User: The target is nucleoside diphosphate kinase from Agaricomycotina.

Target sequence: MSTSRTDILISIKPEHMARIVSRVKDHEFRGYLIPPTVERMWFYVSSPQQSLAYVARVSGPKKPGELSTDGQGNAEFNAMNTGEKAGYAYEVLRLWEIKRPLGLERMRRECGAGAPRRWVWLKRAVREAVGEEGEWERLF

Starting minibinder: MARLANTNLSRRERRRVVARLIREDLAAFRAEEGRRRGLRGPLPVQEVDSRDMFRFVSAFHRRYGVPKGEAYNVYDDVADEVYEEELAAR

Computed backbone of the complex, before any changes:
């Protein structure tokens, strides 16, 4: 069974991930459109952690001017007010921590998956390797 | 500094020029941030937070006249390329 069009594996820098965990940052920002069918971002946390460690339910794409200014970067994003070349923001609505993160070596060896450059559809092997929601800690 | 707004470049040529200028300015920004924070080298691109990134885009717009949305779109690709280069150099 292939992965659905609702889930992507996506890279995030450790510092950005930590800010989402602490809720200082409530949106993930990208200069590219992620398909609006995506409901979950599976966060591969880059060096030095190098592991798939978090799963998030996310909003569809938001444009400048649409964000509450409470979160880090939101006011600056809103101020960009650009046309068809606008950047995009994705609200992190719910977050789980995978108690046993899936490290890059295991991703490569067991799933045929590498660290994503931007994002990729979540492979079934990766989804199966991280277990089920009952094995994760809901952070919010 | 040369403003880019009044050039006769094709869309592809313009993107290449914007990418080169972003790469150069981002390298300078990261070197300065590394010094300000007491790092041994430039700030790793993965440590440029969203506030600093949007401020960089705004400064780039002021310097070259490139619309902010265009600069941000090109910035995303450049930052990913720089990150891959940093990983390969380790």
């Amino acid at each position: 069974m292939s992965t659905s069009r609702t889930d992507i594996l996506i890279s995030i820098k450790p510092e950005h991930m930590a800010r989402i965990v602490s809720r200082v940052k409530d949106h993930e920002f990208r200069g590219y459109l992620i398909p609006p069918t995506v409901e979950r971002m599976w966060f591969y946390v880059s060096s030095p952690q190098q592991s798939l460690a978090y799963v998030a339910r996310v909003s569809g794409p938001k444009k400048p001017g649409e964000l509450s200014t409470d979160g880090q970067g939101n006011a600056e994003f809103n101020a960009m007010n650009t046309g068809e070349k606008a950047g995009y923001a994705y609200e992190v609505l719910r977050l789980w921590e995978i108690k046993r993160p899936l490290g890059l070596e295991r991703m490569r060896r067991e799933c045929g998956a590498g660290a994503p450059r931007r994002w990729v559809w979540l492979k079934r092997a990766v989804r199966e390797a991280v277990g089920e929601e009952g094995e994760w800690e809901r952070l919010f | 500094m040369a403003r880019l707004a009044n050039t006769n470049l094709s869309r592809r040529e313009r993107r290449r020029v914007v990418a080169r200028l972003i790469r150069e300015d981002l390298a300078a920004f990261r070197a300065e941030e590394g010094r300000r924070r007491g790092l041994r080298g430039p700030l790793p691109v993965q440590e440029v937070d969203s506030r600093d990134m949007f401020r960089f885009v705004s400064a780039f717009h002021r310097r070259y006249g490139v619309p902010k949305g265009e600069a941000y779109n090109v910035y995303d690709d450049v930052a990913d390329e720089v990150y891959e280069e940093e990983l390969a150099a380790r």

Advisor: All structures and binding effects discussed here are computed predictions, not measurements.

User: The first mutant changes binder Phe54 to Ser and Tyr72 to Asp. Phe54 rests against target Phe29, Glu76, Phe77 and Met80, and Tyr72 against target Arg30, Gly31, Met80 and Gly87. Does it lose affinity?

Advisor: Yes, predicted affinity is lost, and the starting design remains the current lead. No reliable binding pose emerges. Removing two aromatic rings probably strips away nonpolar packing, though their effects cannot be separated.

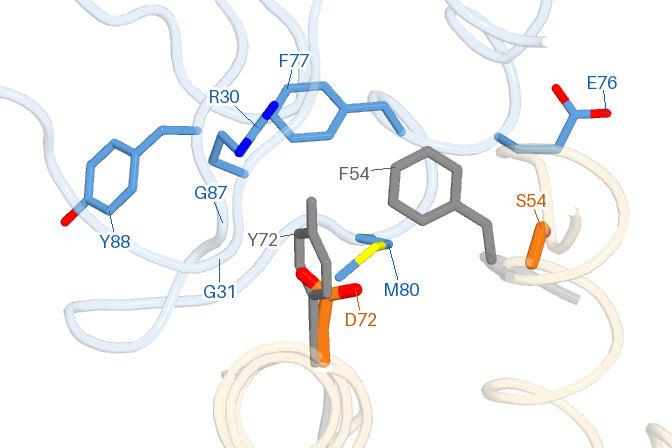
Phe54 to Ser and Tyr72 to Asp are overlaid on the earlier pose, old side chains gray and new ones orange, with target residues including Arg30, Phe77 and Met80 in blue. These views use one predicted model apiece and draw its polar contacts as dashes; the description keeps to bonds found in a majority of the models.

User: Binder Arg55 forms a salt bridge with target Glu76. After Arg55 to His, how well does it bind?

Advisor: Probably far less well, and its predicted placement becomes uncertain. Histidine is shorter and mostly uncharged, so it likely cannot sustain the bridge.

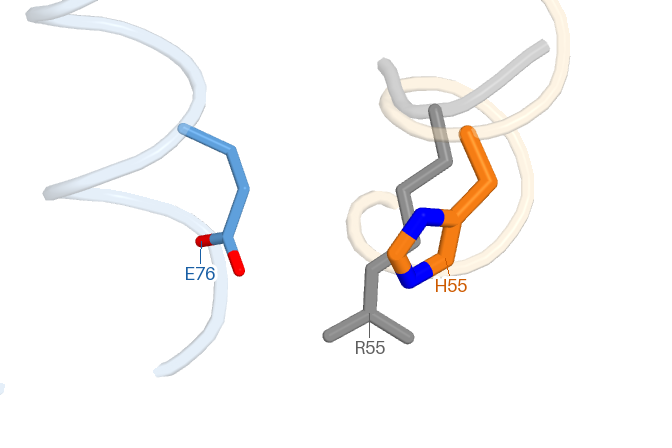
Arg55 to His is overlaid beside target Glu76.

User: Binder Arg51 lies against target Gln72. Would Arg51 to Gln disrupt binding?

Advisor: Yes, predicted binding is severely disrupted, with no dependable pose. Arginine's reach, or its charge near target Glu76, may matter.

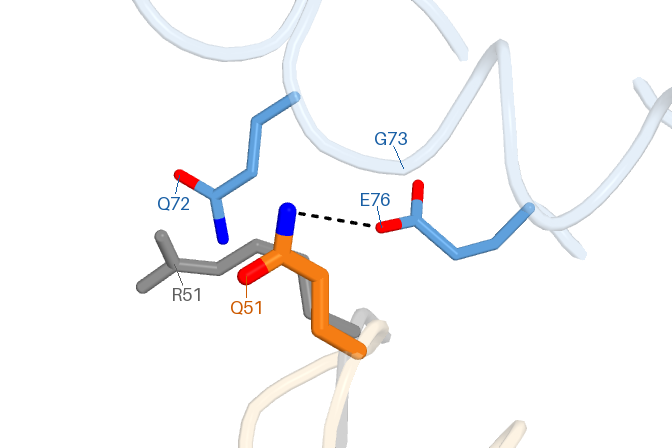
Arg51 to Gln appears with target Gln72, Gly73 and Glu76.

User: Binder Ser50 touches target Phe29, while binder Glu84 has no consistent target contact. With Ser50 to Met and Glu84 to Asp, would the binder hold on more firmly?

Advisor: No, far less firmly in the prediction, which gives no clear pose. Methionine may be too bulky beside target Phe29, though aspartate could also weaken the binder's third helix.

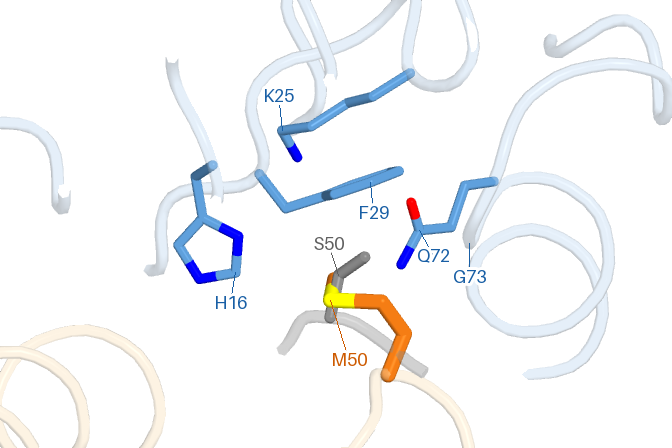
Ser50 to Met appears with target Lys25, Phe29 and Gln72.

User: Next are Gln46 to Ala and Tyr72 to Ile. Binder Gln46, in a loop, touches target Lys13, and binder Tyr72 supplements its packing with a hydrogen bond to the target's Arg30 backbone. Does this mutant lose affinity?

Advisor: No, it gains a great deal of predicted affinity and becomes the current lead. Ala46 touches target Glu15, and its backbone hydrogen-bonds to target Arg19. Ile72 sits against target Arg30, Gly31 and Met80. Binder Tyr83 gains contacts with target Pro14 and Glu15, while binder Asn73 and Asp76 lose hydrogen bonds to target Gly31. The loop may settle better, or position 72 may prefer a fully nonpolar group; neither edit is tested alone.

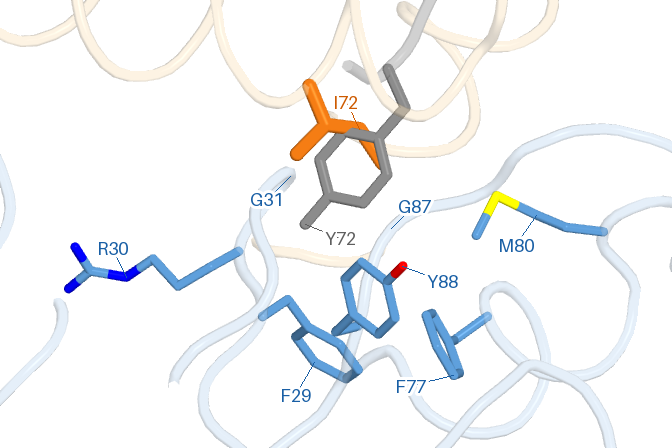
Tyr72 to Ile appears with target Arg30, Gly31 and Met80.

User: Binder Ala46 now meets target Glu15 and Arg19, and binder Asp77 pairs with target Arg118. After Ala46 to Asn and Asp77 to Glu, how well does it bind?

Advisor: Much less well, according to the prediction. Asn46 touches target Trp119 instead, Glu77 has no stable partner, and binder Tyr83 loses its contacts with target Lys13, Pro14 and Glu15. This suggests the whole binder shifts, through either edit or both.

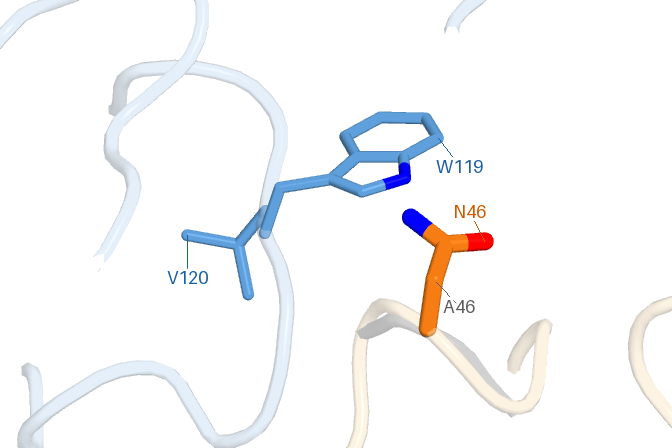
Ala46 to Asn appears near target Trp119 and Val120, with the old binder overlaid on the new pose.

User: Binder Ser50 hydrogen-bonds to target Lys25 and touches target Phe29. Would Ser50 to Thr disrupt binding?

Advisor: Yes, modelled binding suffers greatly. Threonine keeps both contacts and adds target Gln72 and Gly73, so the contacts do not explain the loss. As with methionine, extra bulk may be unwelcome here.

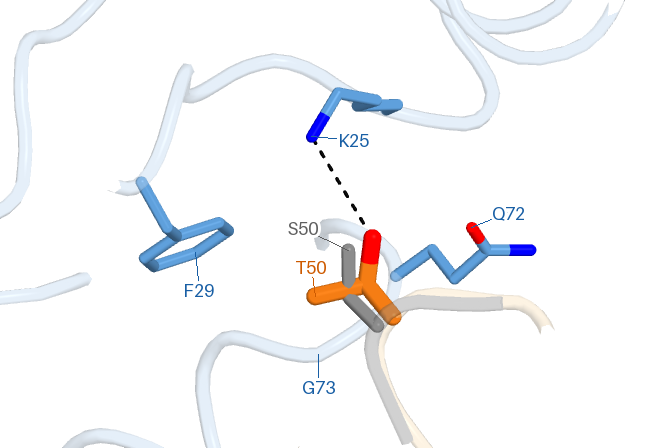
Ser50 to Thr appears among target Lys25, Phe29, Gln72 and Gly73.

User: Binder Arg51 leans on target Gln72 and Glu76, and binder Asn73 touches target Gly31 and hydrogen-bonds to target Arg118. Would Arg51 to Ala with Asn73 to Arg give a firmer hold?

Advisor: No, the predicted hold is far weaker, with no trustworthy pose. Alanine removes a long side chain, and the new arginine may repel target Arg118. Either could be responsible.

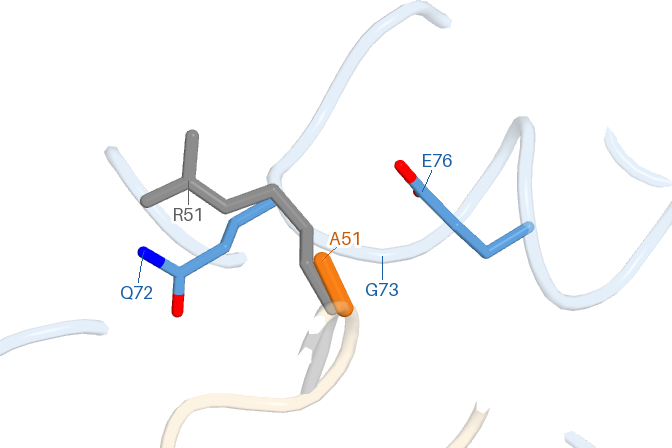
Arg51 to Ala is overlaid near target Gln72, Gly73 and Glu76.

User: Binder Ala46 contacts target Glu15 and Arg19, and binder His61 hydrogen-bonds to target Glu84. Does a mutant with Ala46 to Tyr and His61 to Arg lose affinity?

Advisor: Yes, computed affinity drops sharply, and the pose is unresolved. Tyrosine may crowd the loop's close approach, although Arg61 could also contribute.

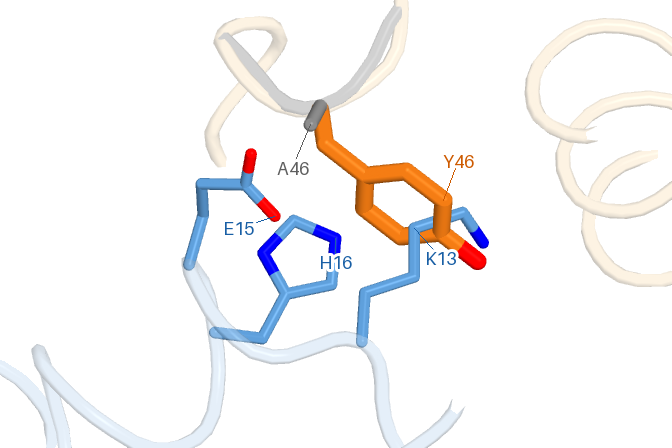
Ala46 to Tyr is overlaid near target Lys13, Glu15 and His16.

User: Binder Arg15 sits near the like-charged target Arg118, and binder Gly69 shares a backbone hydrogen bond with target Lys85. After Arg15 to Gln and Gly69 to Gln, how well does it bind?

Advisor: Probably far less well, with no convincing predicted pose. Any relief of charge repulsion seems outweighed, perhaps by adding a side chain where the backbones meet.

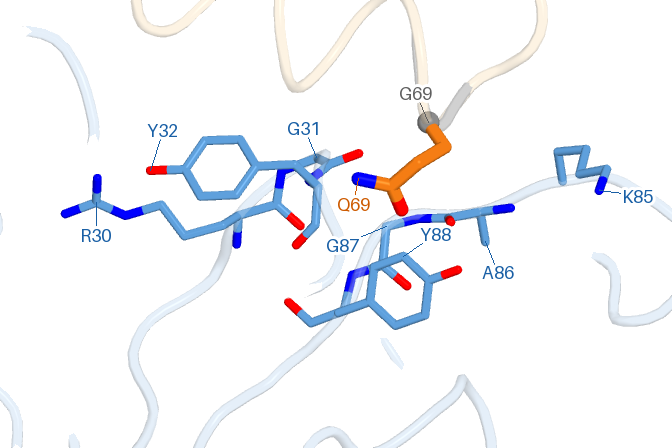
Gly69 to Gln is overlaid near target Lys85, Ala86 and Gly87.

User: Would Gly69 to Gln alone, at that same contact with target Lys85, disrupt binding?

Advisor: Yes, predicted binding is badly disrupted, again without a reliable pose. This edit is enough to do the damage, probably because the close approach depends on glycine's small size.

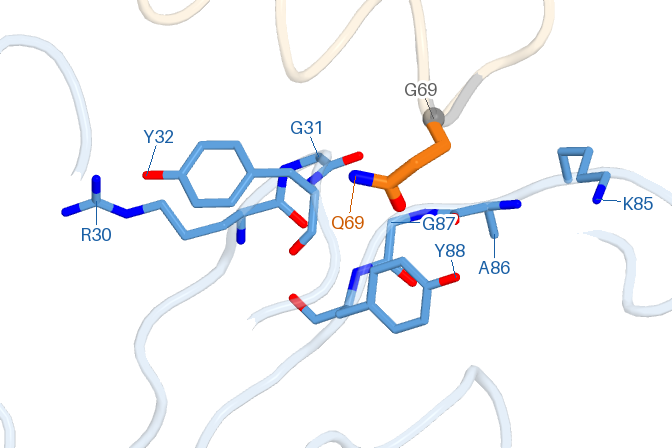
Gly69 to Gln alone is overlaid near target Gly31, Tyr32 and Lys85.

User: Binder Asn73 contacts target Gly31 and Arg118. With Asn73 to Asp, would the binder hold on more firmly?

Advisor: No, it is expected to hold far less firmly. Although an acid might seem suited to target Arg118, Asp73 keeps no lasting target contact. The contacts leave the cause unclear, but charge may be costly beside the target's backbone.

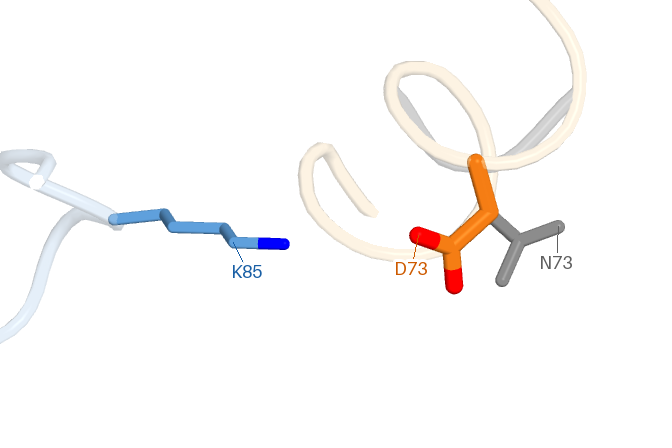
Asn73 to Asp appears near target Lys85, with the old binder overlaid on the new pose.

User: Binder Ser58 has no regular target partner, and binder Asp76 only grazes target Phe29, Arg30 and Gly31. Does a mutant with Ser58 to Gln and Asp76 to Glu lose affinity?

Advisor: No, it gains predicted affinity and becomes the current lead. Gln58 reaches target Met80, while binder Glu76 only brushes the target. Binder Asn73 regains its hydrogen bond to target Gly31, and binder Ile72 loses contact with target Arg30. The added packing may help, as may two residues that favor helices more, but neither edit can take sole credit.

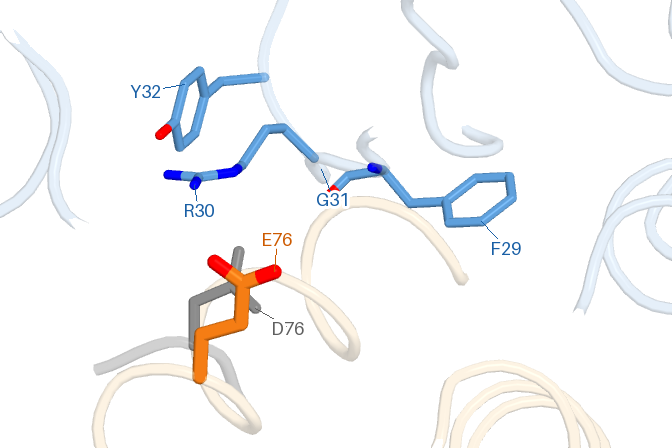
Asp76 to Glu appears with target Phe29, Arg30 and Gly31.

User: Binder Asn73 now bonds to the target's Gly31 backbone and rests against target Arg118. After Asn73 to Val, how well does it bind?

Advisor: About as well as before in the prediction, so the current lead keeps asparagine. Valine nestles against target Gly31 and Tyr32, which may offset the lost hydrogen bond.

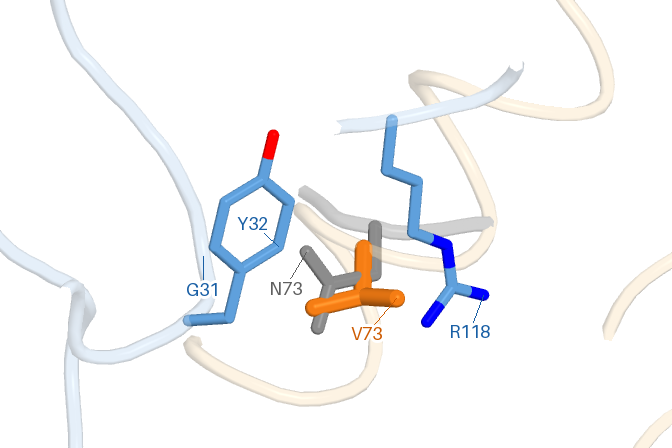
Asn73 to Val appears with target Gly31, Tyr32 and Arg118.

User: Binder Ile72 now packs only against target Gly31. Would Ile72 to Phe disrupt binding?

Advisor: No, it enhances predicted binding, and this mutant becomes the current lead. Phe72 spans target Phe29, Arg30, Gly31, Met80 and Gly87. Nearby, binder Asn73 gains a hydrogen bond to target Arg118, though binder Tyr83 loses one to target Glu15. The broad nonpolar ring probably fills this patch better than isoleucine.

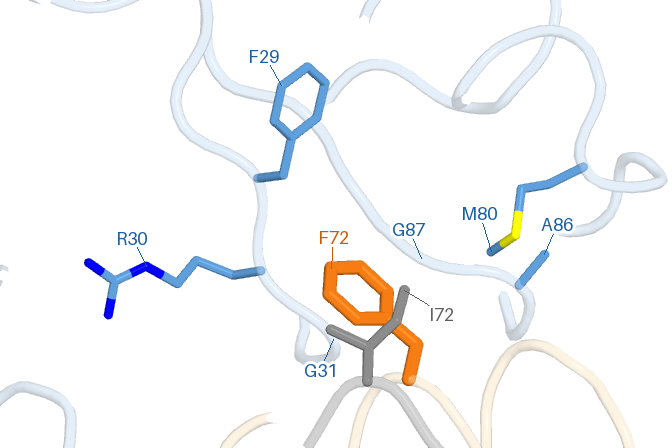
Ile72 to Phe appears among target Phe29, Arg30, Gly31, Met80 and Gly87.

User: Binder Glu76 contacts target Arg30 and Gly31, while binder Tyr83 lies against target Lys13 and hydrogen-bonds to the target's Ser47 backbone. Would Glu76 to Tyr with Tyr83 to Gln give a firmer hold?

Advisor: No, the modelled hold is far weaker. Tyr76 bonds to the backbone of target Phe29 instead of Gly31, and Gln83 keeps target Lys13 but loses Ser47. Binder Asn73 also loses its bond to target Arg118. Those losses may explain the drop, with neither edit isolated.

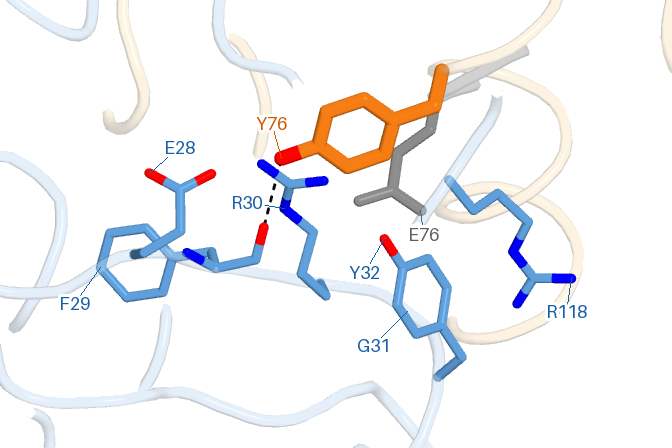
Glu76 to Tyr appears with target Phe29, Arg30 and Arg118.

User: Does Tyr83 to Glu alone, beside target Lys13 and Ser47, cost affinity?

Advisor: Yes, predicted affinity is lost. Glu83 forms a salt bridge with target Lys13, but gives up the bond to target Ser47 and approaches the negatively charged target Glu15. A neutral ring probably suits this mixed-charge patch better.

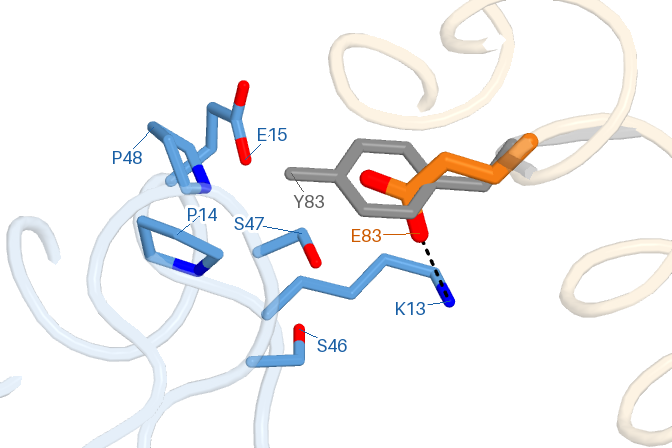
Tyr83 to Glu appears with target Lys13, Glu15 and Ser47.

User: Binder Asp49 hydrogen-bonds to target Gln72, and binder Gln58 now just skims target Glu76, Ala79 and Met80. After Asp49 to Ser and Gln58 to Tyr, how well does it bind?

Advisor: Probably much less well, by prediction. Tyr58 adds packing and hydrogen bonds to the target's backbone, but Ser49 loses the bond to target Gln72. Binder Arg51 also leaves that glutamine and forms a salt bridge with target Glu76. Contact with target Gln72 may matter more than these gains, though either edit could be at fault.

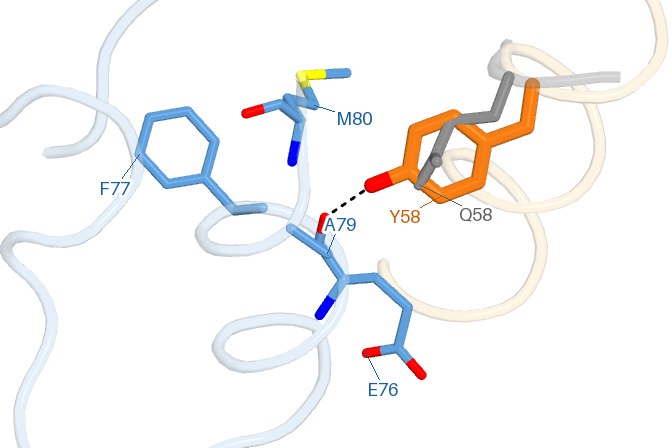
Gln58 to Tyr appears with target Glu76, Ala79 and Met80.

User: Binder Arg51 lies along target Gln72 and Glu76. Would Arg51 to Asn disrupt binding?

Advisor: Yes, computed binding is strongly disrupted. Asn51 bonds to the target's Gly73 backbone and still touches target Glu76, but binder Arg55 loses its salt bridge. Along with the glutamine and alanine mutants, this suggests arginine helps organize the region.

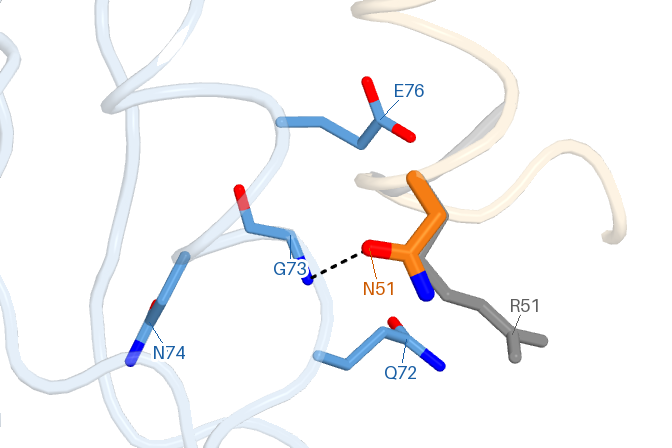
Arg51 to Asn appears with target Gln72, Gly73 and Glu76.

User: Which design is best overall, and what does this target want?

Advisor: The best carries Gln46 to Ala, Ser58 to Gln, Tyr72 to Phe and Asp76 to Glu. It is predicted to bind far better than the start, with a confidently modelled interface.

Its sequence: MARLANTNLSRRERRRVVARLIREDLAAFRAEEGRRRGLRGPLPVAEVDSRDMFRFVQAFHRRYGVPKGEAFNVYEDVADEVYEEELAAR

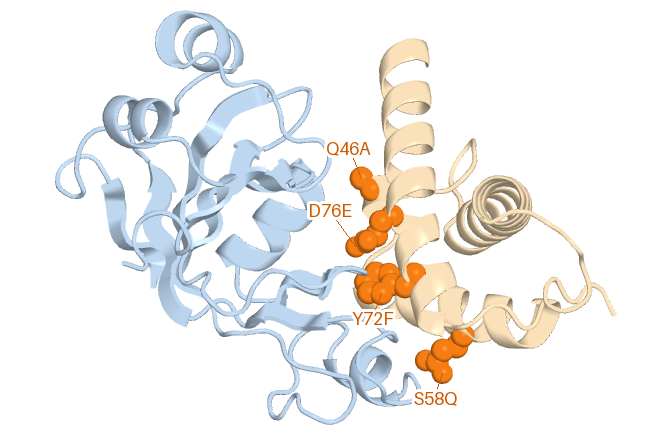
The whole complex shows the target in pale blue and the binder in pale orange, with side chains that differ from the start as orange spheres.

The predictions favor a nonpolar center, with binder Phe54 and Phe72 both against target Phe29 and Met80. Around it, they favor long, positive side chains at binder positions 51 and 55 beside target Glu76, and tyrosine at 83 by target Lys13 and Ser47. The best design also pairs binder Asp49 with target Gln72, binder Asp77 with target Arg117 and Arg118, and binder Asp80 with target Lys13.

Close approaches favor small residues: binder Ser50, Gly69 and probably Ala46. Binder Gln58 and Glu76 are favored as a pair, and position 73 accepts neutral asparagine or valine. The predictions argue against enlarging the small residues, shortening either arginine, replacing the central rings with small polar groups, or placing an acid at binder position 73 or 83.